Nanobody substitutions at a modelled interface with the UPF0223 protein UAS_00850

The target was the UPF0223 protein UAS_00850 from Enterococcus, or possibly one domain of it. Its modelled site combined a loop, including Gln5, Tyr6, Leu8 and Leu10 through Ser13, with a helical surface bearing Thr14, Ser15, Met17, Val18 and Met21. All structures and outcomes were computed predictions, and none was measured in a laboratory.

Target sequence: MQEYQYPLDLDWSTSEMVVVMKMWEVLEAANEEGVQVADFLQAYQKFKEVVPAIGEERRLGREFEKSSGYSLYHTVKAVKEQGTGRFKMGGETKKGRKK

Starting nanobody sequence: QVQLVESGGGLVQAGGSLRLSCAVSGRTFSIYVYGWFRQAPGKEREFVAGIFVDIRFSYVADSAKGRFTISRDNAKNSVYLQMDSLKPEDTALYYCAALRPDGDPKPVKPEKYDYWGQGTQVTVSS

Here is the predicted structure of the unmutated complex.
Amino acid sequence: MQEYQYPLDLDWSTSEMVVVMKMWEVLEAANEEGVQVADFLQAYQKFKEVVPAIGEERRLGREFEKSSGYSLYHTVKAVKEQGTGRFKMGGETKKGRKK
Amino acid sequence: QVQLVESGGGLVQAGGSLRLSCAVSGRTFSIYVYGWFRQAPGKEREFVAGIFVDIRFSYVADSAKGRFTISRDNAKNSVYLQMDSLKPEDTALYYCAALRPDGDPKPVKPEKYDYWGQGTQVTVSS
Repeated sequence: MQEYQYPLDLDWSTSEMVVVMKMWEVLEAANEEGVQVADFLQAYQKFKEVVPAIGEERRLGREFEKSSGYSLYHTVKAVKEQGTGRFKMGGETKKGRKK
Repeated sequence: QVQLVESGGGLVQAGGSLRLSCAVSGRTFSIYVYGWFRQAPGKEREFVAGIFVDIRFSYVADSAKGRFTISRDNAKNSVYLQMDSLKPEDTALYYCAALRPDGDPKPVKPEKYDYWGQGTQVTVSS
């Protein structure tokens, strides 16, 4: 079974869950095949509307990193530093380091 | 119109495991949010776990966190609840339910679910 749980909050509505799911998807893409910076930042902006408190953002990011190995904090920082174009964390695939 | 049939309940010792199954029939398995709820005698139905349209998006109530895992099998149109480290307080009638996402409902709310199974009894002895 290749499923891992995305971090979620039980108080979210279905539309809020979709927004947060998109954040996790672009985070995965940024760390795997790459993602357009604009798409990533748009997803992050909407994610912050659902999760405005920095403490909750950190908690969710650490929970996702625990299961995926991908850091929300470091990826957001790196995407913002690049600013435009297509982004891929580290510039190489990380398939051999999953788990 | 969706039909849900639970199975896999039974009597188990504390610390044991059970796997509940929810067979889903009807037109479109993939468009619903599925949830597991439970109801102990004299208590309200309470949320246990849910799985959103995408099978990677699942969540579990605090009382079951780290012990229960929800999953789905698209080939069999089934949703599962793996229950490990069972406690006597987990004793309840367990229901599978399906929720249409229309109207932006909160999946933790049992009154928002349109379709329900008849339940499967889980009894945990000490």

Numbering ran sequentially along each chain. In the starting binder, CDR2 residues Phe57 and Tyr59 covered a hydrophobic patch formed by target Tyr6, Leu8, Leu10, Met17 and Met21, while CDR3 hydrogen-bonded to target Ser13, Thr14 and Ser15. Each candidate was made from, and compared with, the best design so far, termed the baseline.

1. Phe52Val, Arg56Gly and Pro101Trp together underperformed the starting design in silico. Binder Arg56 had formed a hydrogen bond to target Tyr6 and a salt bridge with Glu28, the Pro101 backbone had bonded to target Thr14, and Phe52 had grazed target Thr14 and Met21. The candidate could not be placed reliably, leaving the fate of these contacts unknown.

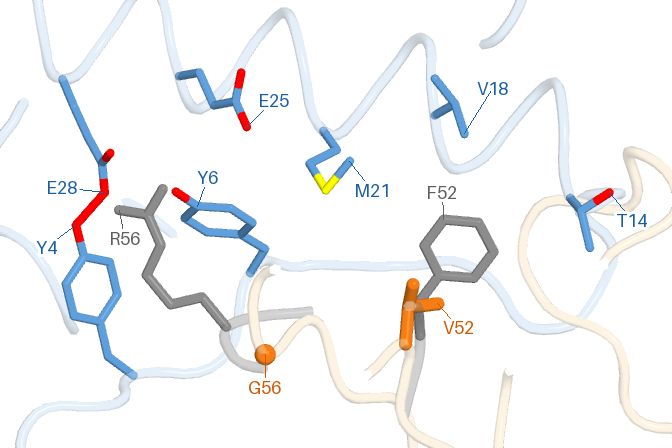
Arg56Gly and Phe52Val are overlaid on the earlier pose, with old side chains gray, new ones orange and target residues, including Tyr6, Met21 and Glu28, blue. In every panel, a dashed line is a polar contact in that particular model; the text counts only contacts that most of the models share.

2. Combining Phe52Val, Tyr59Arg and Pro107Phe gave a predicted loss. Binder Tyr59 had rested against target Leu8, Leu10 and Met17, and Pro107 against target Thr14 and Met17. A charged arginine would plausibly suit that nonpolar patch poorly, but no dependable arrangement emerged and the substitutions could not be judged separately.

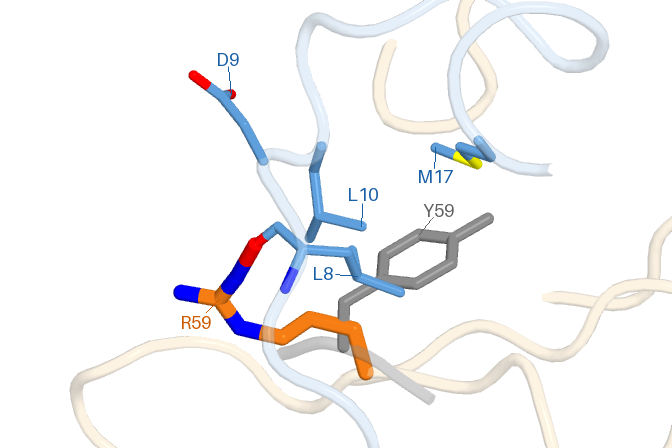
Tyr59Arg is shown with target Leu8, Asp9, Leu10 and Met17.

3. Tyr32Met, in CDR1, outperformed the baseline in silico. The tyrosine had made no persistent contact, whereas the methionine lay against target Thr14. Its flexible, unbranched side chain may have reached the threonine more readily than a rigid ring could. Met32 was carried forward.

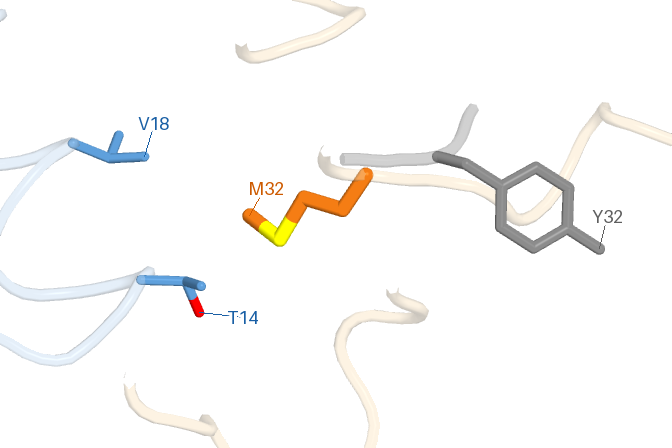
Tyr32Met appears near target Thr14 and Val18, with the old binder overlaid on the new pose.

4. Phe52Glu, Ser58Ile and Asp104Glu produced a large predicted loss. In the baseline, Phe52 contacted target Met17, Ser58 brushed target Leu8, and Asp104 hydrogen-bonded to target Ser13, Thr14 and Ser15. Placing a charge beside methionine or lengthening the hydrogen-bonding side chain could have been costly, although the new complex was too uncertain to show either effect.

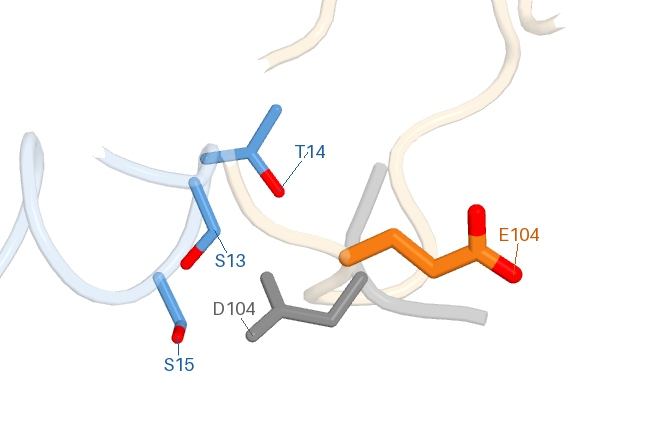
Asp104Glu is superimposed on the earlier pose beside target Ser13, Thr14 and Ser15.

5. With Gly103Pro alone, the candidate underperformed in silico. This CDR3 glycine had no lasting target contact, and the proline variant had no reliable placement, so contacts did not explain the result. Proline restricts the backbone and may have fitted poorly with the loop sequence as it then stood.

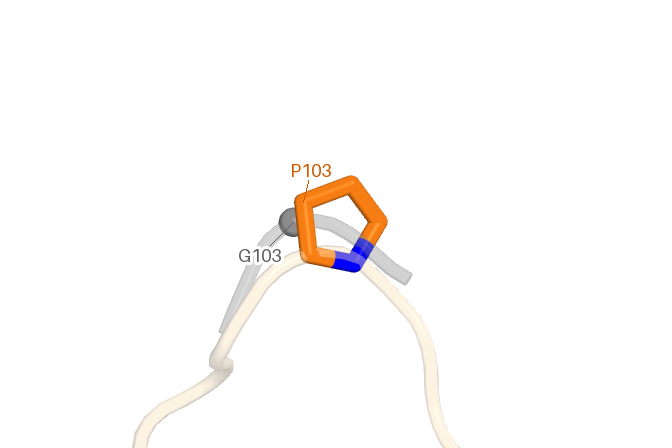
Gly103Pro is shown with no target residue near enough to draw.

6. The reversion Met32Tyr, joined by Asp104Leu and Lys106Ile, underperformed by a wide margin in silico. It removed the methionine lying against target Thr14, the aspartate bonded to target Ser13 through Ser15, and the lysine touching target Asp11. Leucine cannot make side-chain hydrogen bonds, and the reversion undid an earlier gain, but without a trustworthy structure the cause remained unresolved.

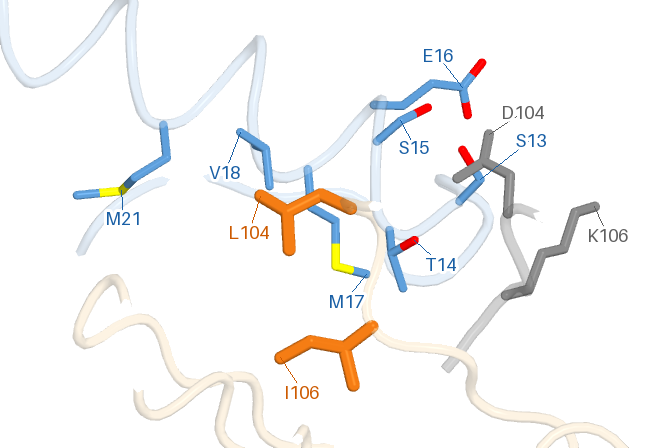
Asp104Leu and Lys106Ile are laid onto the earlier pose near target Ser13 through Val18 and Met21.

7. Pro105Tyr resulted in a predicted loss. The main-chain hydrogen bond to target Thr14 survived, but the close fit of the proline against that residue disappeared. Binder Phe47, Ile55 and Asp104 also lost their packing with target Leu10, Met21 and Ser15, respectively, suggesting that the bulky ring shifted the wider interface.

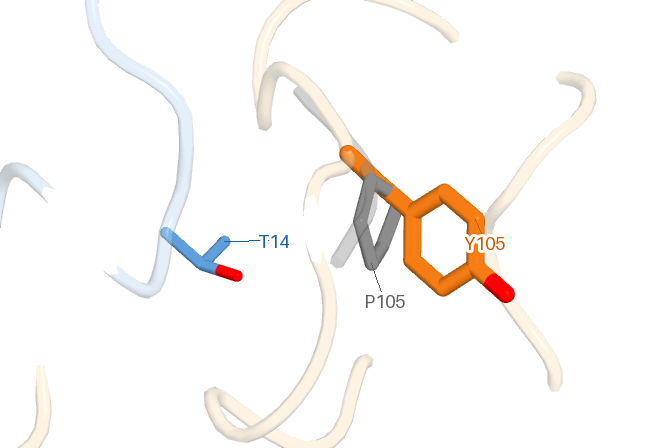
Pro105Tyr is shown beside target Thr14.

8. The candidate carrying Ile55Leu, Phe57Thr, Asp104Ser and Pro105Ser underperformed in silico. Binder Ile55 had touched target Met21, Phe57 had covered target Tyr6, Leu8 and Met21, and Asp104 and Pro105 had hydrogen-bonded around target Thr14. Both contact regions thus changed at once, and no credible geometry was obtained to distinguish their effects.

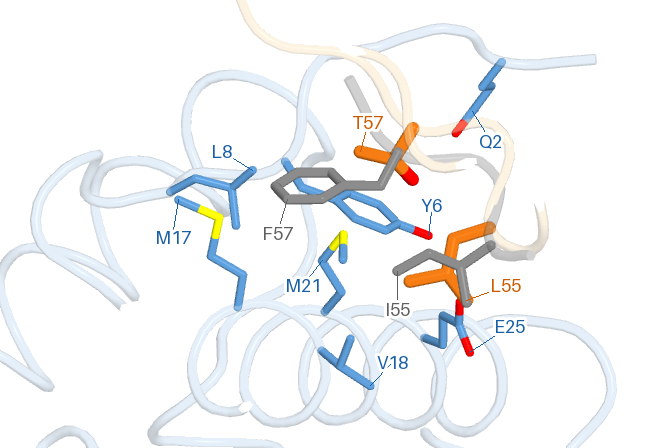
Phe57Thr and Ile55Leu appear with target residues including Tyr6, Leu8 and Met21.

9. Tyr59Phe, Gly103Pro, Pro105Ala and Lys112Asn yielded a predicted gain, and all entered the baseline. Phe59 retained the contacts with target Leu8, Leu10 and Met17, which evidently did not require a hydroxyl. Unlike the glycine, Pro103 hydrogen-bonded through its backbone to target Ser13, Thr14 and Ser15. Ala105 kept the main-chain bond to target Thr14, and position 112 still made no steady contact. Elsewhere, the binder's Asp102 backbone gained a bond to target Thr14 and Phe52 reached target Val18, while Phe47 and Ile55 lost their packing and Asp104 its bond to target Ser13. Because Gly103Pro alone had underperformed, its effect apparently depended on context, perhaps on removal of the nearby Pro105.

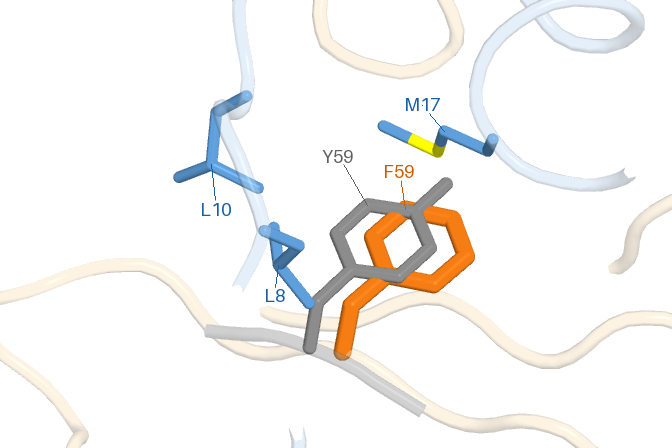
Tyr59Phe is shown with target Leu8, Leu10 and Met17.

10. Arg56Gly, Phe57Thr and Asp104Ser outperformed the baseline in silico and were retained. By this stage Arg56 had no stable contact and Asp104 only skimmed target Ser13 and Thr14; their replacements behaved likewise. Thr57 kept the phenylalanine's contact with target Met21 and exchanged Leu8 and Met17 for Tyr6. Binder Phe47 regained target Leu10, Phe52 met target Met21, and Ser58 hydrogen-bonded to target Gln5. Each substitution had appeared in an earlier losing combination, so the different partners or remodelled interface probably mattered.

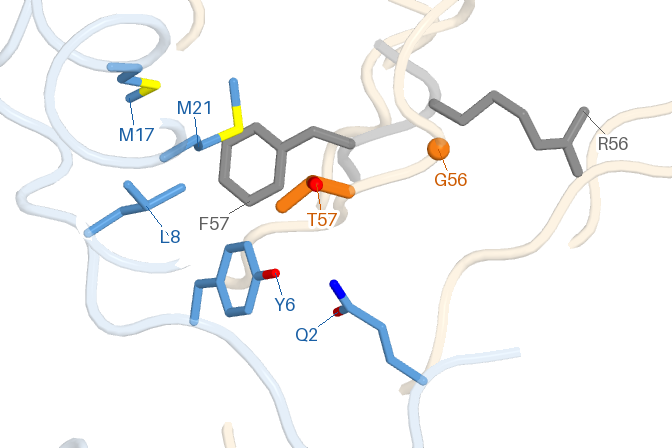
Phe57Thr and Arg56Gly appear near target Tyr6, Leu8, Met17 and Met21.

11. The single substitution Phe52Met brought a predicted loss. The phenylalanine had spanned target Thr14, Met17 and Met21, whereas the methionine reached only Met17, and binder Thr57 lost contact with target Tyr6. Hydrophobicity alone seemed insufficient here, with the broad ring probably covering the helical surface better than a narrow chain.

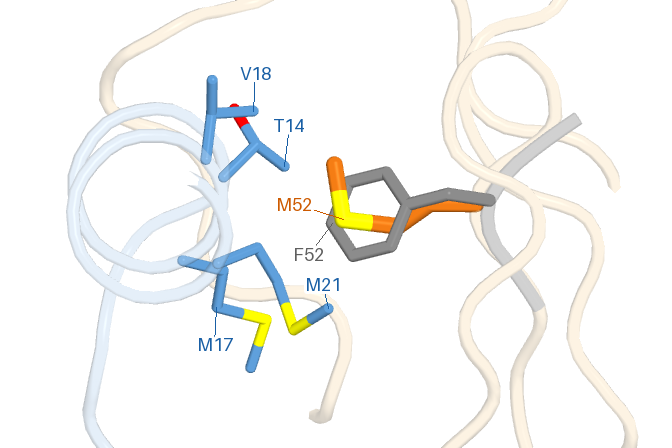
Phe52Met is shown with target Thr14, Met17, Val18 and Met21.

12. Introducing Thr57Asn, Pro107Asn and Val108Tyr led to a large predicted loss. Binder Thr57 had lain against target Met21, Pro107 against target Thr14 and Met17, and Val108 against target Leu10. Polar amides and a larger ring may have disrupted these compact contacts, though the candidate's position on the target was left undetermined.

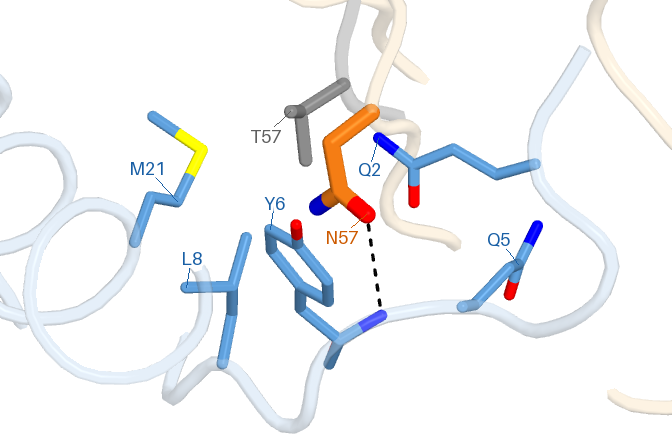
Thr57Asn appears among target residues including Gln5, Tyr6, Leu8 and Met21.

13. With Ile55Thr, Ser58Thr and Lys106Ile, the candidate outperformed in silico and became the baseline. Thr55 settled against target Met21, which the isoleucine had only brushed, and Thr58 preserved the hydrogen bond to target Gln5. Lys106 had touched target Asp11 and bonded to its backbone; Ile106 instead rested against target Trp12 and Ser13. The new packing may have outweighed the lost bond, but no substitution could be credited individually.

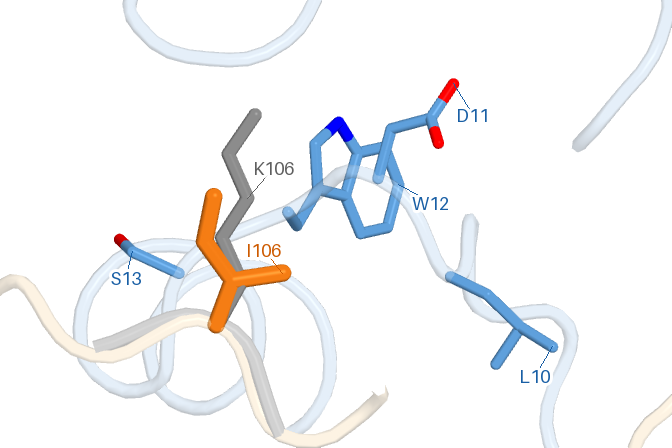
Lys106Ile is shown beside target Leu10, Asp11, Trp12 and Ser13.

14. Phe59Tyr, Pro103Ser and Ala105Ser heavily underperformed in silico. Tyr59 added target Leu8 to the existing Leu10 and Met17 contacts, and Ser105 kept the main-chain bond to target Thr14. Ser103 retained backbone bonds to target Thr14 and Ser15 but not Ser13, and binder Thr55 lost target Met21. A loop loosened by removing proline was one possible cause, since the modest contact changes hardly explained so large a loss.

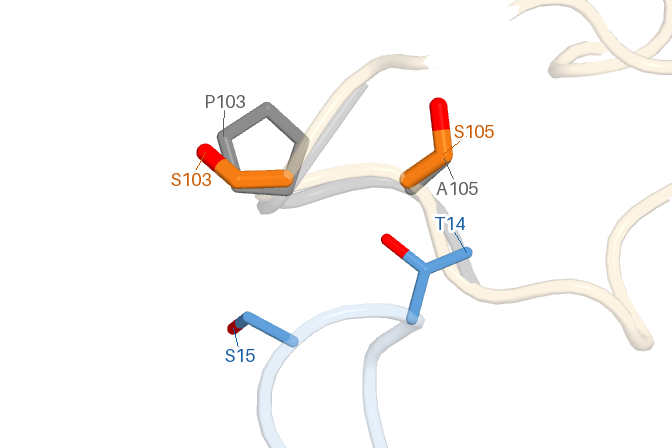
Pro103Ser and Ala105Ser appear with target Thr14 and Ser15.

15. Ile106Arg was essentially neutral in silico, and isoleucine stayed in the baseline. The arginine exchanged packing against target Trp12 and Ser13 for a hydrogen bond to the target Asp11 backbone, resembling the earlier lysine. The position appeared to accept either kind of interaction.

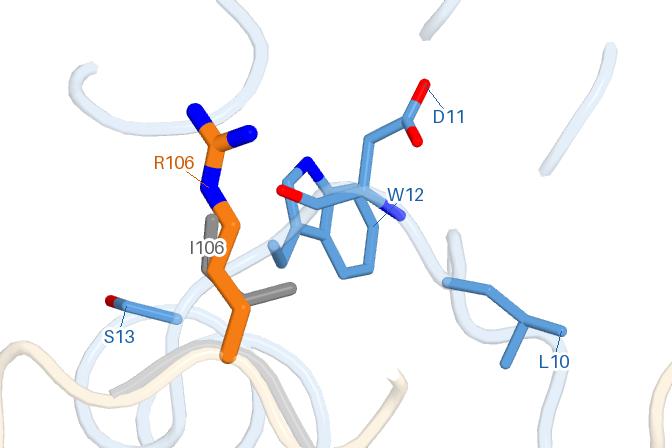
Ile106Arg is shown beside target Leu10, Asp11, Trp12 and Ser13.

16. For Thr57Ile, Thr58Ile, Pro103Thr and Ser104Tyr, the outcome was a large predicted loss. Ile57 touched target Tyr6 as well as Met21, but Ile58, lacking a hydroxyl, met target Gln5 without the former hydrogen bond. Thr103 kept the backbone bonds and added packing with target Ser15, while Tyr104 remained as peripheral as the serine. Binder Phe47, Thr55 and Ile106 lost contact with target Leu10, Met21 and Ser13, respectively. These scattered losses, perhaps with a less constrained CDR3, may have accounted for the result.

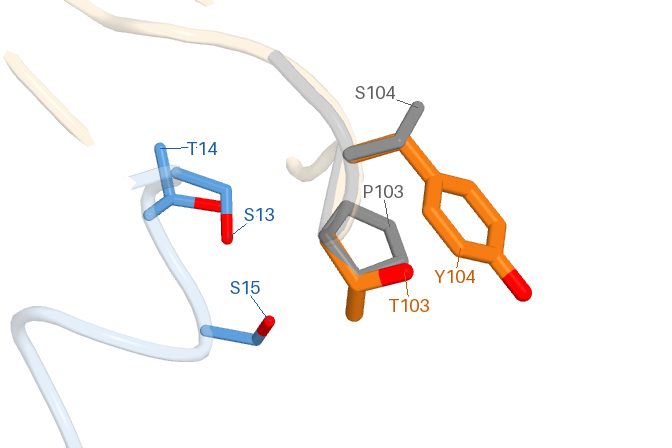
Pro103Thr and Ser104Tyr appear near target Ser13, Thr14 and Ser15.

17. Phe52Leu, Thr57Val, Ser104Arg and Ala105Thr greatly underperformed in silico. Previously, Phe52 had covered target Met17 and Met21, Thr57 had touched target Met21, Ser104 had made only glancing contacts, and Ala105 had bonded to the target Thr14 backbone. No reliable complex was predicted. Losing the ring at position 52 may have contributed, as with Phe52Met, but was not isolated here.

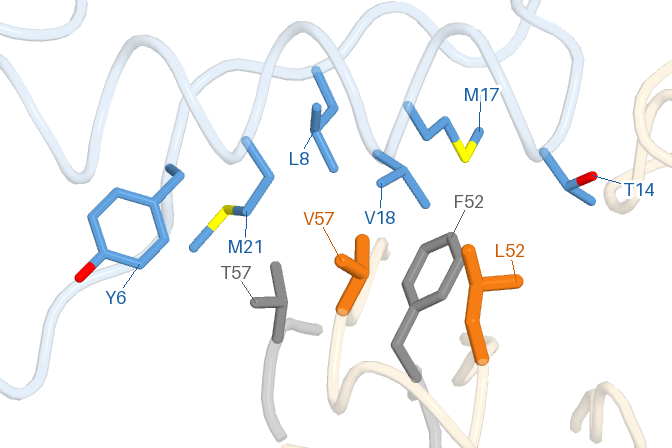
Phe52Leu and Thr57Val are shown with target residues including Tyr6, Met17 and Met21.

Candidate 13 was the best design overall. It far outperformed the starting nanobody in silico, and its interface was predicted with confidence. It carried Tyr32Met, Ile55Thr, Arg56Gly, Phe57Thr, Ser58Thr, Tyr59Phe, Gly103Pro, Asp104Ser, Pro105Ala, Lys106Ile and Lys112Asn.

Final nanobody sequence: QVQLVESGGGLVQAGGSLRLSCAVSGRTFSIMVYGWFRQAPGKEREFVAGIFVDTGTTFVADSAKGRFTISRDNAKNSVYLQMDSLKPEDTALYYCAALRPDPSAIPVKPENYDYWGQGTQVTVSS

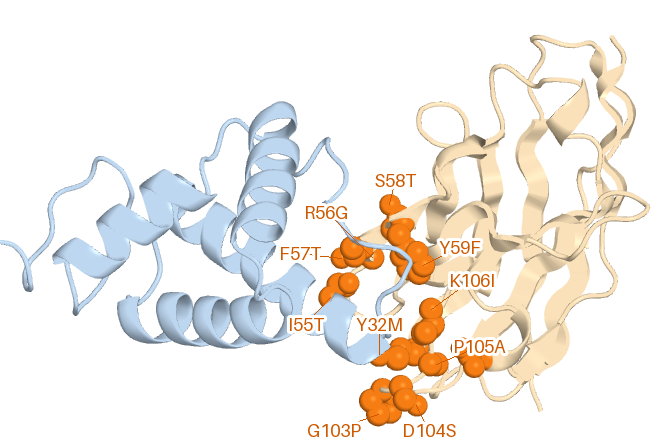
The final complex is shown with the target pale blue, the binder pale orange and side chains differing from the start as orange spheres.

Taken together, the predictions favored nonpolar coverage of target Leu10, Met17 and Met21. The binder supplied this through aromatic rings at positions 47, 52 and 59, compact threonines at 55 and 57, and Pro107 and Val108. Methionine at 32, against target Thr14, was the only gain isolated in a single substitution, and a small hydroxyl-bearing residue at 58 suited target Gln5. Where the target's loop entered the helix, at Ser13 through Ser15, the predictions favored backbone hydrogen bonds from binder positions 102, 103 and 105, with proline at 103 accompanied by alanine at 105. Position 106 accepted isoleucine or arginine. The predictions disfavored replacing the ring at 52, placing bulky tyrosine at 105, and introducing Pro103 alone while Pro105 remained. Less certainly, because the evidence came from combined substitutions, they also weighed against charge on the hydrophobic patch, polar or bulky replacements at 107 and 108, and removing Pro103 once its backbone bonds had formed.